# Nanobody mutations against the toxin CcdB

The target is the toxin CcdB from Enterobacteriaceae.

Target sequence: MTEQFDVYRNPIRETNKMWPYYIIVQNDCYNDLSRRVIMPMMNNKLVPLWQQAIAPKVNIDFETYQLFAPLLTNIDVRKIAPADYICNLRSARNDVIHAIDSLITNT

Starting nanobody, numbered sequentially along the chain: DVQLQASGGGSVQAGGSLRLSCVASQNIFSLGGNGWYRQVPGSQRERVALILRGRAYYAGSVEGRFTISRDNAKNSIYLQMNNLKPEDSAVYYCRAAVDDGYWGQGTQVTVSS

Predicted starting complex, target first:
Amino acid sequence: MTEQFDVYRNPIRETNKMWPYYIIVQNDCYNDLSRRVIMPMMNNKLVPLWQQAIAPKVNIDFETYQLFAPLLTNIDVRKIAPADYICNLRSARNDVIHAIDSLITNT
Amino acid sequence: DVQLQASGGGSVQAGGSLRLSCVASQNIFSLGGNGWYRQVPGSQRERVALILRGRAYYAGSVEGRFTISRDNAKNSIYLQMNNLKPEDSAVYYCRAAVDDGYWGQGTQVTVSS
């Protein structure tokens, strides 16, 4: 069972070099659905200053990553394995919401 | 700041048992998953046990021999290690996996044949 703001290792070989982790952004009230909306966590890369709102920096185990709202996607819950569980990054709540709002509504 | 203190390591003969303890300075183990990791010098740290939302998960190499548990009243997690083997010798670290993550300082386990 997953919770909002859980971080998992990305198991997909085609993308896991670009984004090694992802964070679940879907609210738990929708956990009966077969999919989870996720935000990729990119390796710390230079992002133009005018785009930093949609790519906030976060830390996991003293390494820096960037949440990347433009690559919001979803994953089948059956692909989310406990072996890949990293942490719950609830402190990123405001950054996640702001990134989505900035991308969608410019607010 | 949150501090995690690991203890319970030591030397034991193969086939023996040890119980590791990890005490947090605050009530933090209820907020996310919690785990025990081990590391031998020159190797990457390996997660051997995870307790997540009431369920326990284990690395294949320790399944059936190790048991992770949590006592929220004592702000503690434990690792019961039975039928120990020389390859279980390592420094064992506890982790509270909320936010950036919190790590204990480690406790040495040495298993002699």

All structures and outcomes described here are computed predictions, and none has been tested experimentally.

## Leu52 to Gly

Changing Leu52 to Gly in the nanobody's CDR2 is predicted to weaken binding greatly. The leucine rests against the target's Tyr85, whereas the glycine design cannot be placed on the target with any confidence. Glycine removes the hydrophobic side chain and loosens the backbone, and either effect could be responsible. The starting design remains the parent sequence.

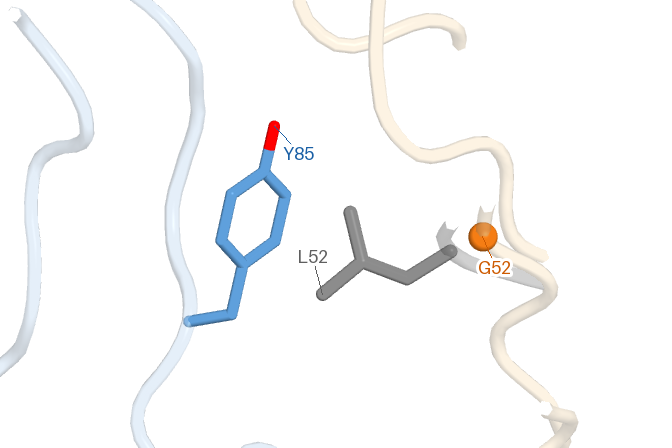
Leu52 to Gly, overlaid on the parent's pose near target Tyr85, with the old side chain in gray, the new residue in orange and the target in blue. Only one of the repeated predictions is pictured each time, with dashes for its possible hydrogen bonds; the text follows the consensus of the predictions, so the two can differ.

## Val98 to Pro

Val98 to Pro, in CDR3, is also predicted to weaken binding sharply, and is dropped. Valine lies against the target's Arg90, and with proline no reliable complex emerges. Its neighbors Ala97 and Asp99 both make backbone hydrogen bonds with the backbone of target Asn88, so proline's rigid ring may distort a stretch that needs a particular shape.

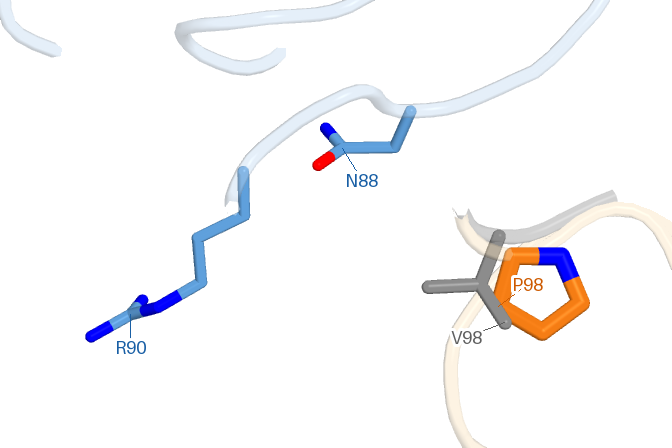
Val98 to Pro, with target residues Asn88 and Arg90.

## Gly32 to Met

Replacing Gly32 with Met in CDR1 is predicted to weaken binding severely. The glycine only grazes target Tyr85, and the methionine design has no well-defined binding mode. So slight a contact explains little, but the adjacent Gly33 hydrogen-bonds to Tyr85 through its backbone, and the loop may need glycine's small size or flexibility to get that close. Gly32 stays.

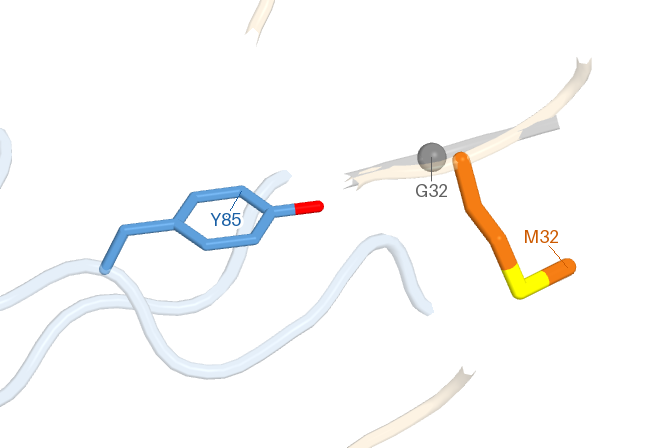
Gly32 to Met, overlaid on the parent's pose near target Tyr85.

## Tyr57 to Met

Tyr57 to Met, in CDR2, leaves predicted binding essentially unchanged. Both side chains lean on Pro82, in a helical part of the target, although the nanobody's framework Arg47 loses its hydrogen bond to that proline's backbone. A nonpolar surface seems sufficient here, with or without an aromatic ring. The parent sequence keeps its tyrosine.

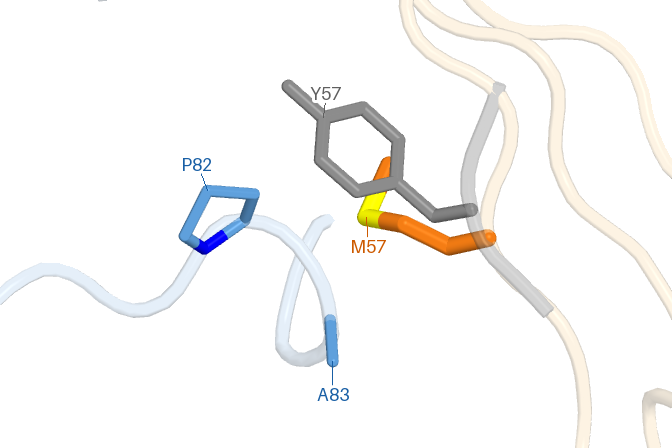
Tyr57 to Met, with target residues Pro82 and Ala83.

## Asp100 to Asn

Asp100 to Asn, in CDR3, is predicted to strengthen binding, and this design becomes the parent sequence. The aspartate touches target Asn59, pairs backbone to backbone with Asp61, and hydrogen-bonds to the main chain of Asp61 and Phe62. Asparagine preserves the hydrogen bonding and shifts its packing from Asn59 to Phe62. The likely benefit is the removal of a negative charge beside the target's Asp61, with almost no change in shape.

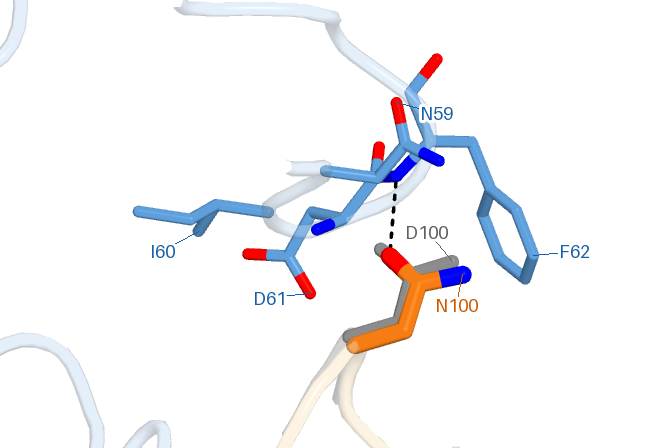
Asp100 to Asn, with target residues Asn59, Ile60, Asp61 and Phe62.

## Asp99 to Glu

Lengthening Asp99 to Glu in CDR3 is predicted to weaken binding substantially, so the mutation is set aside. Besides its backbone pairing with target Asn88, the aspartate nestles against Ser91 and hydrogen-bonds both to that serine and to the main chain of Arg90 and Ser91. The glutamate design yields no trustworthy arrangement to inspect. Since the charge is the same, the longer side chain probably fits this helical patch less comfortably.

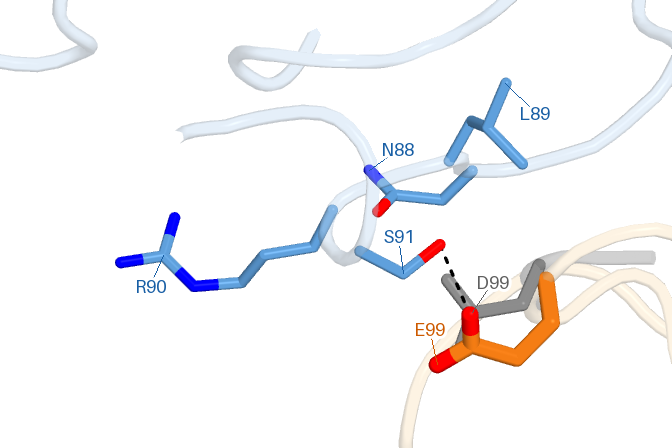
Asp99 to Glu, with target residues Asn88, Leu89, Arg90 and Ser91.

## Ala97 to Trp

With Ala97 changed to Trp in CDR3, the prediction is for much weaker binding. Alanine sits against Cys87 on a target strand while its backbone pairs with that of Asn88. The tryptophan design's position on the target is uncertain, plausibly because the double ring is too large to fit while the backbones stay together. The parent sequence is unchanged.

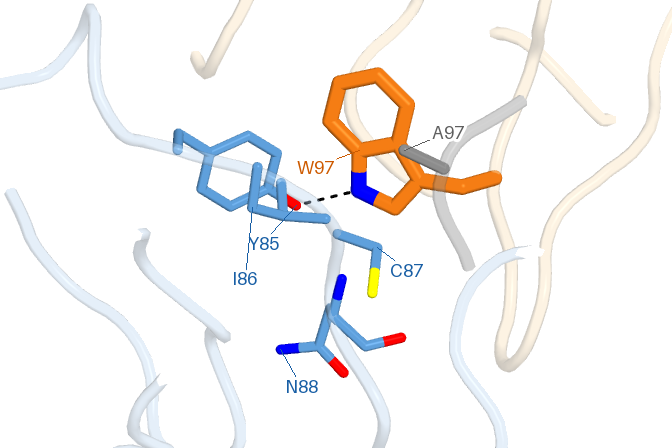
Ala97 to Trp, with target residues Tyr85, Ile86, Cys87 and Asn88.

## Leu31 to Tyr

Leu31 to Tyr, in CDR1, is predicted to weaken binding and is not kept. The leucine's backbone hydrogen-bonds to target Arg90, while tyrosine makes only a packing contact with that arginine. The nanobody's Asn100 also loses hydrogen bonds to the main chain of target Asp61 and Phe62. The bulkier ring may shift the nanobody enough to disturb polar contacts at both sites.

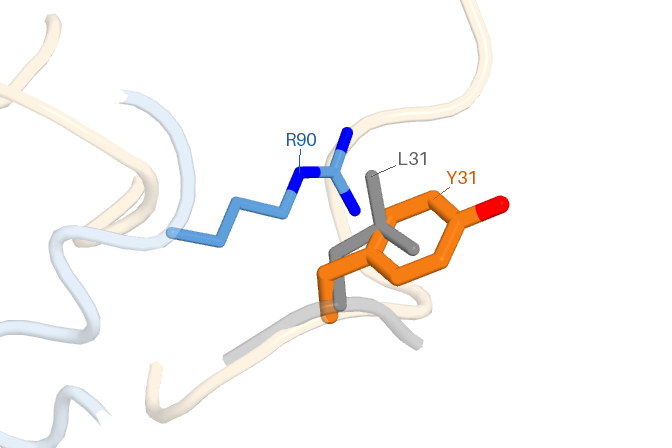
Leu31 to Tyr, with target residue Arg90.

## Leu52 to Arg

A large weakening of binding is predicted for Leu52 to Arg, and the leucine is retained. Arginine keeps the contact with target Tyr85 and adds salt bridges to Glu3 and Asp6, which looks attractive on paper. However, the nanobody's Arg53 loses its own salt bridge to Asp6, and Arg47 lets go of the backbone of target Pro82. The adjacent arginines may be competing for one acidic patch. Together with the glycine result, this suggests that position 52 is best filled by a medium-sized hydrophobic residue.

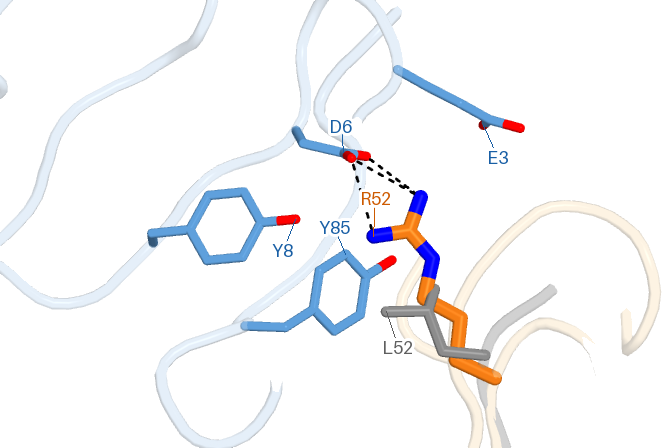
Leu52 to Arg, with target residues Glu3, Asp6, Tyr8 and Tyr85.

## Ala97 to His

Ala97 to His is predicted to strengthen binding, and it joins Asn100 in the parent sequence. Histidine maintains alanine's contact with target Cys87 and its backbone pairing with Asn88, while adding packing against Tyr85 and a hydrogen bond to the main chain of Ile86. Elsewhere, the nanobody's Arg53 comes to touch target Thr2.

There are costs: the nanobody's Arg95 gives up its bond to the Ile86 backbone, and Asn100 loses both its backbone pairing with target Asp61 and its bond to Phe62. Apparently the site has room for a small polar ring, though not for tryptophan, and filling it outweighs these losses.

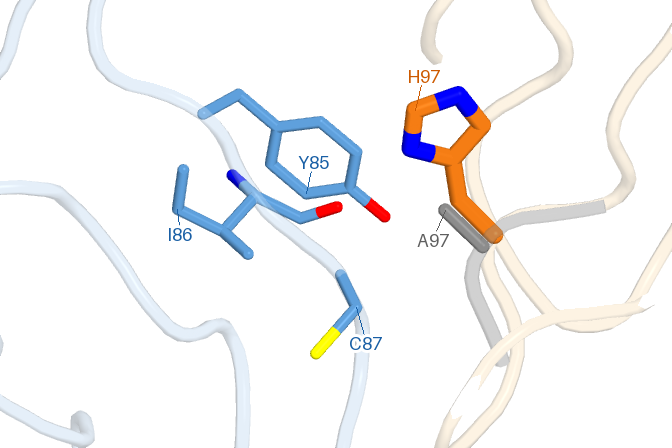
Ala97 to His, with target residues Tyr85, Ile86 and Cys87.

## Asp99 to Tyr

Putting Tyr in place of Asp99 is predicted to weaken binding markedly. Tyrosine still pairs with the backbone of target Asn88 and lies against Arg90 and Ser91, but aspartate's hydrogen bonds to those helical residues disappear. The nanobody's Gly33 loses its bond to target Tyr85, His97 leaves Cys87, and Arg53 leaves Thr2, although framework Trp103 gains a hydrogen bond to Asp61. Aromatic packing seems a poor substitute for the carboxylate's interactions, and the mutation is discarded.

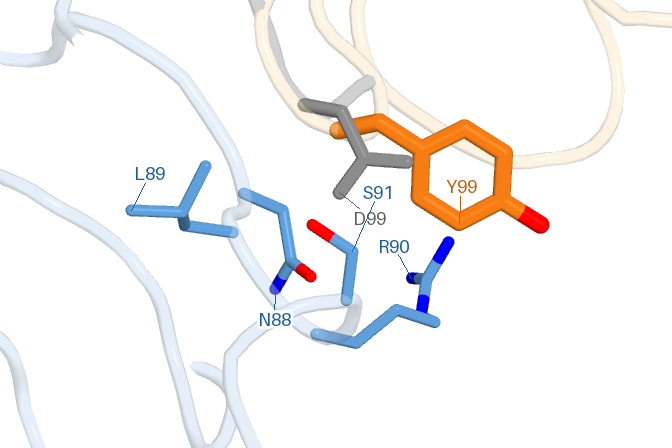
Asp99 to Tyr, with target residues Asn88, Leu89, Arg90 and Ser91.

## Asp99 to Gly

Asp99 to Gly is likewise predicted to weaken binding by a wide margin. Of the aspartate's contacts, only the backbone pairing with target Asn88 survives, and the nanobody's Leu31 and Val98 lose their contacts with Arg90. New hydrogen bonds, from the His97 backbone to target Tyr85 and from Trp103 to Asp61, do not compensate. Glycine adds no bulk, so the loss points to the aspartate side chain itself as an anchor. The parent sequence keeps it.

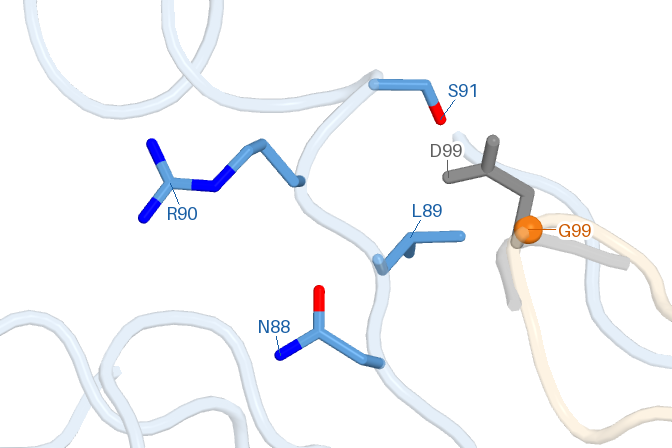
Asp99 to Gly, with target residues Asn88, Leu89, Arg90 and Ser91.

## Arg53 to Lys

Exchanging Arg53 for Lys in CDR2 makes no appreciable difference to predicted binding, and is not adopted. In the current parent sequence, arginine hydrogen-bonds to the backbone of target Met1, lies along Thr2 and Glu3, and forms salt bridges with Glu3 and Asp6. Lysine merely touches Met1. Meanwhile, the nanobody's Asn100 gains a bond to the backbone of target Asn59, and Arg47 loses its bond to that of Ala83. The salt bridges evidently contribute little on balance, perhaps because they are exposed to solvent.

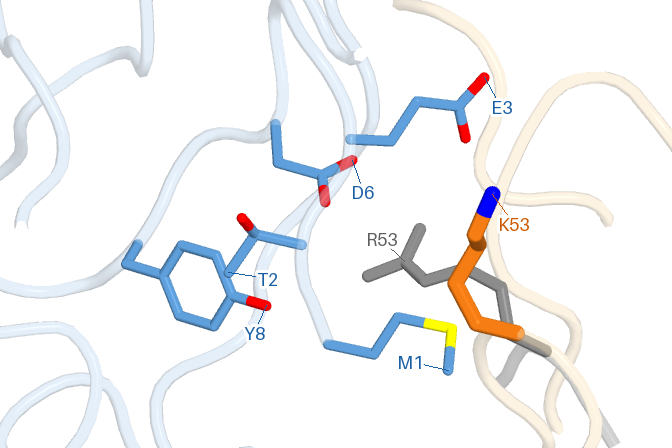
Arg53 to Lys, with target residues Met1, Thr2, Glu3, Asp6 and Tyr8.

## Arg53 to His

Stronger binding is predicted for Arg53 to His, which is carried into the parent sequence. Histidine retains the hydrogen bond to the backbone of target Met1, fits against Met1, Thr2 and Glu3, and makes a hydrogen bond to Asp6 in place of the salt bridges. The nanobody's Leu52 now also reaches target Pro82, while Arg47 loses its bond to the Ala83 backbone. A compact ring that can both pack and hydrogen-bond appears to suit the target's N-terminus better than a long, charged side chain.

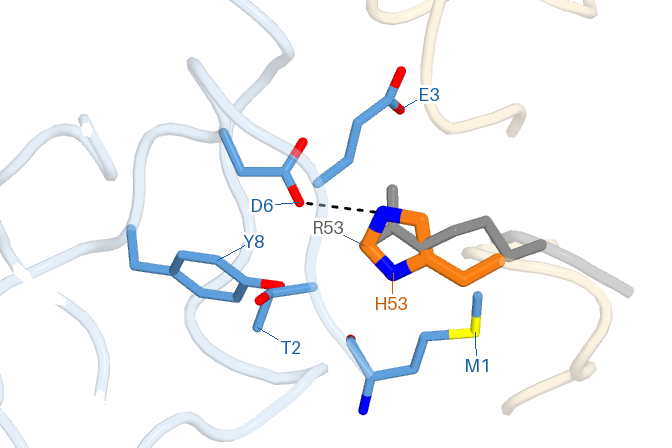
Arg53 to His, with target residues Met1, Thr2, Glu3, Asp6 and Tyr8.

## Leu31 to Ile

Leu31 to Ile is predicted to weaken binding heavily, so leucine stays. In this parent sequence, leucine both rests on target Arg90 and hydrogen-bonds to it through the backbone. Isoleucine contacts Asn88 and Arg90 but loses that bond, and the neighboring Gly32 forms a new backbone bond to target Glu3. Branching closer to the main chain may reshape CDR1. Tyrosine lost the same Arg90 bond, which suggests that it matters, though the contacts do not explain why isoleucine costs so much more.

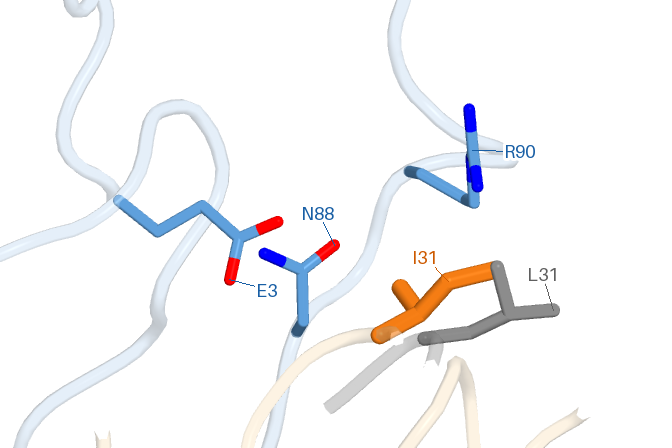
Leu31 to Ile, with target residues Glu3, Asn88 and Arg90.

## Asp99 to Glu alongside His53 and His97

Asp99 to Glu, now in a parent sequence carrying both histidines, is predicted to weaken binding, though less drastically than before. Glutamate reproduces aspartate's hydrogen bonds to target Asn88, Arg90 and Ser91, still lies against Ser91, and also touches Leu89. However, the nanobody's His97 loses contact with target Cys87, and Val98 with Arg90. The extra methylene may let the carboxylate reach its partners only by displacing the adjoining part of CDR3. Aspartate is retained.

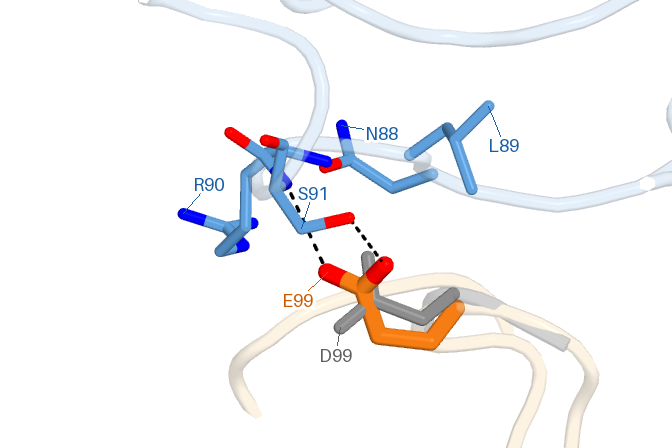
Asp99 to Glu, with target residues Asn88, Leu89, Arg90 and Ser91.

## The resulting nanobody

The best design combines Arg53 to His, Ala97 to His and Asp100 to Asn. It is predicted to bind far more strongly than the starting nanobody, and its interface is modelled with confidence.

Final sequence: DVQLQASGGGSVQAGGSLRLSCVASQNIFSLGGNGWYRQVPGSQRERVALILHGRAYYAGSVEGRFTISRDNAKNSIYLQMNNLKPEDSAVYYCRAHVDNGYWGQGTQVTVSS

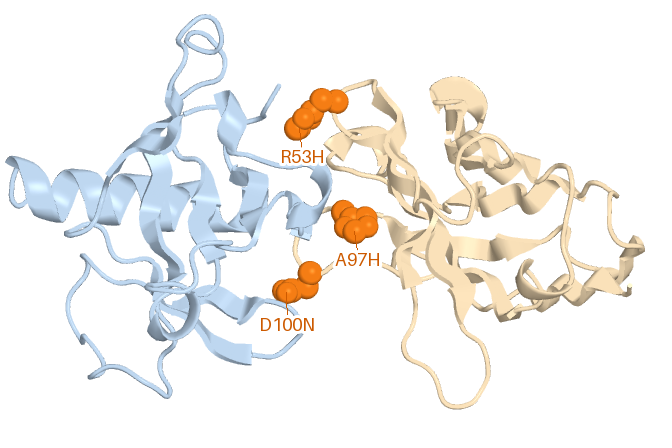
The whole final complex, with the target in pale blue, the nanobody in pale orange and the side chains that differ from the start as orange spheres.

## What CcdB wants from a binder

The predictions favor a CDR3 that follows the target from Tyr85 to Ser91 and pairs with the backbone of Asn88. Nanobody position 97 suits a small polar ring, Val98 supplies packing against Arg90, and position 99 prefers the short carboxylate of aspartate at Ser91. Beside the target's Asp61, neutral asparagine is favored over aspartate at position 100.

Around target Pro82 and Tyr85, the predictions favor nonpolar surface, with leucine at nanobody position 52 and either tyrosine or methionine at 57. Histidine at 53 suits the target's N-terminus, while Leu31 and Gly32 appear to keep CDR1 in position. The nanobody's Gly33 and Leu50 also contact target Tyr85, Arg47 bonds to the backbone of Pro82 and Tyr85, and Arg95 forms a salt bridge with Asp61, but these positions were never varied.

The changes to avoid, on these predictions, are tyrosine or isoleucine at 31, methionine at 32, glycine or arginine at 52, tryptophan at 97, proline at 98, and glutamate, tyrosine or glycine at 99. Close fit and intact hydrogen bonds along the central stretch appear to count for more than added bulk or extra salt bridges.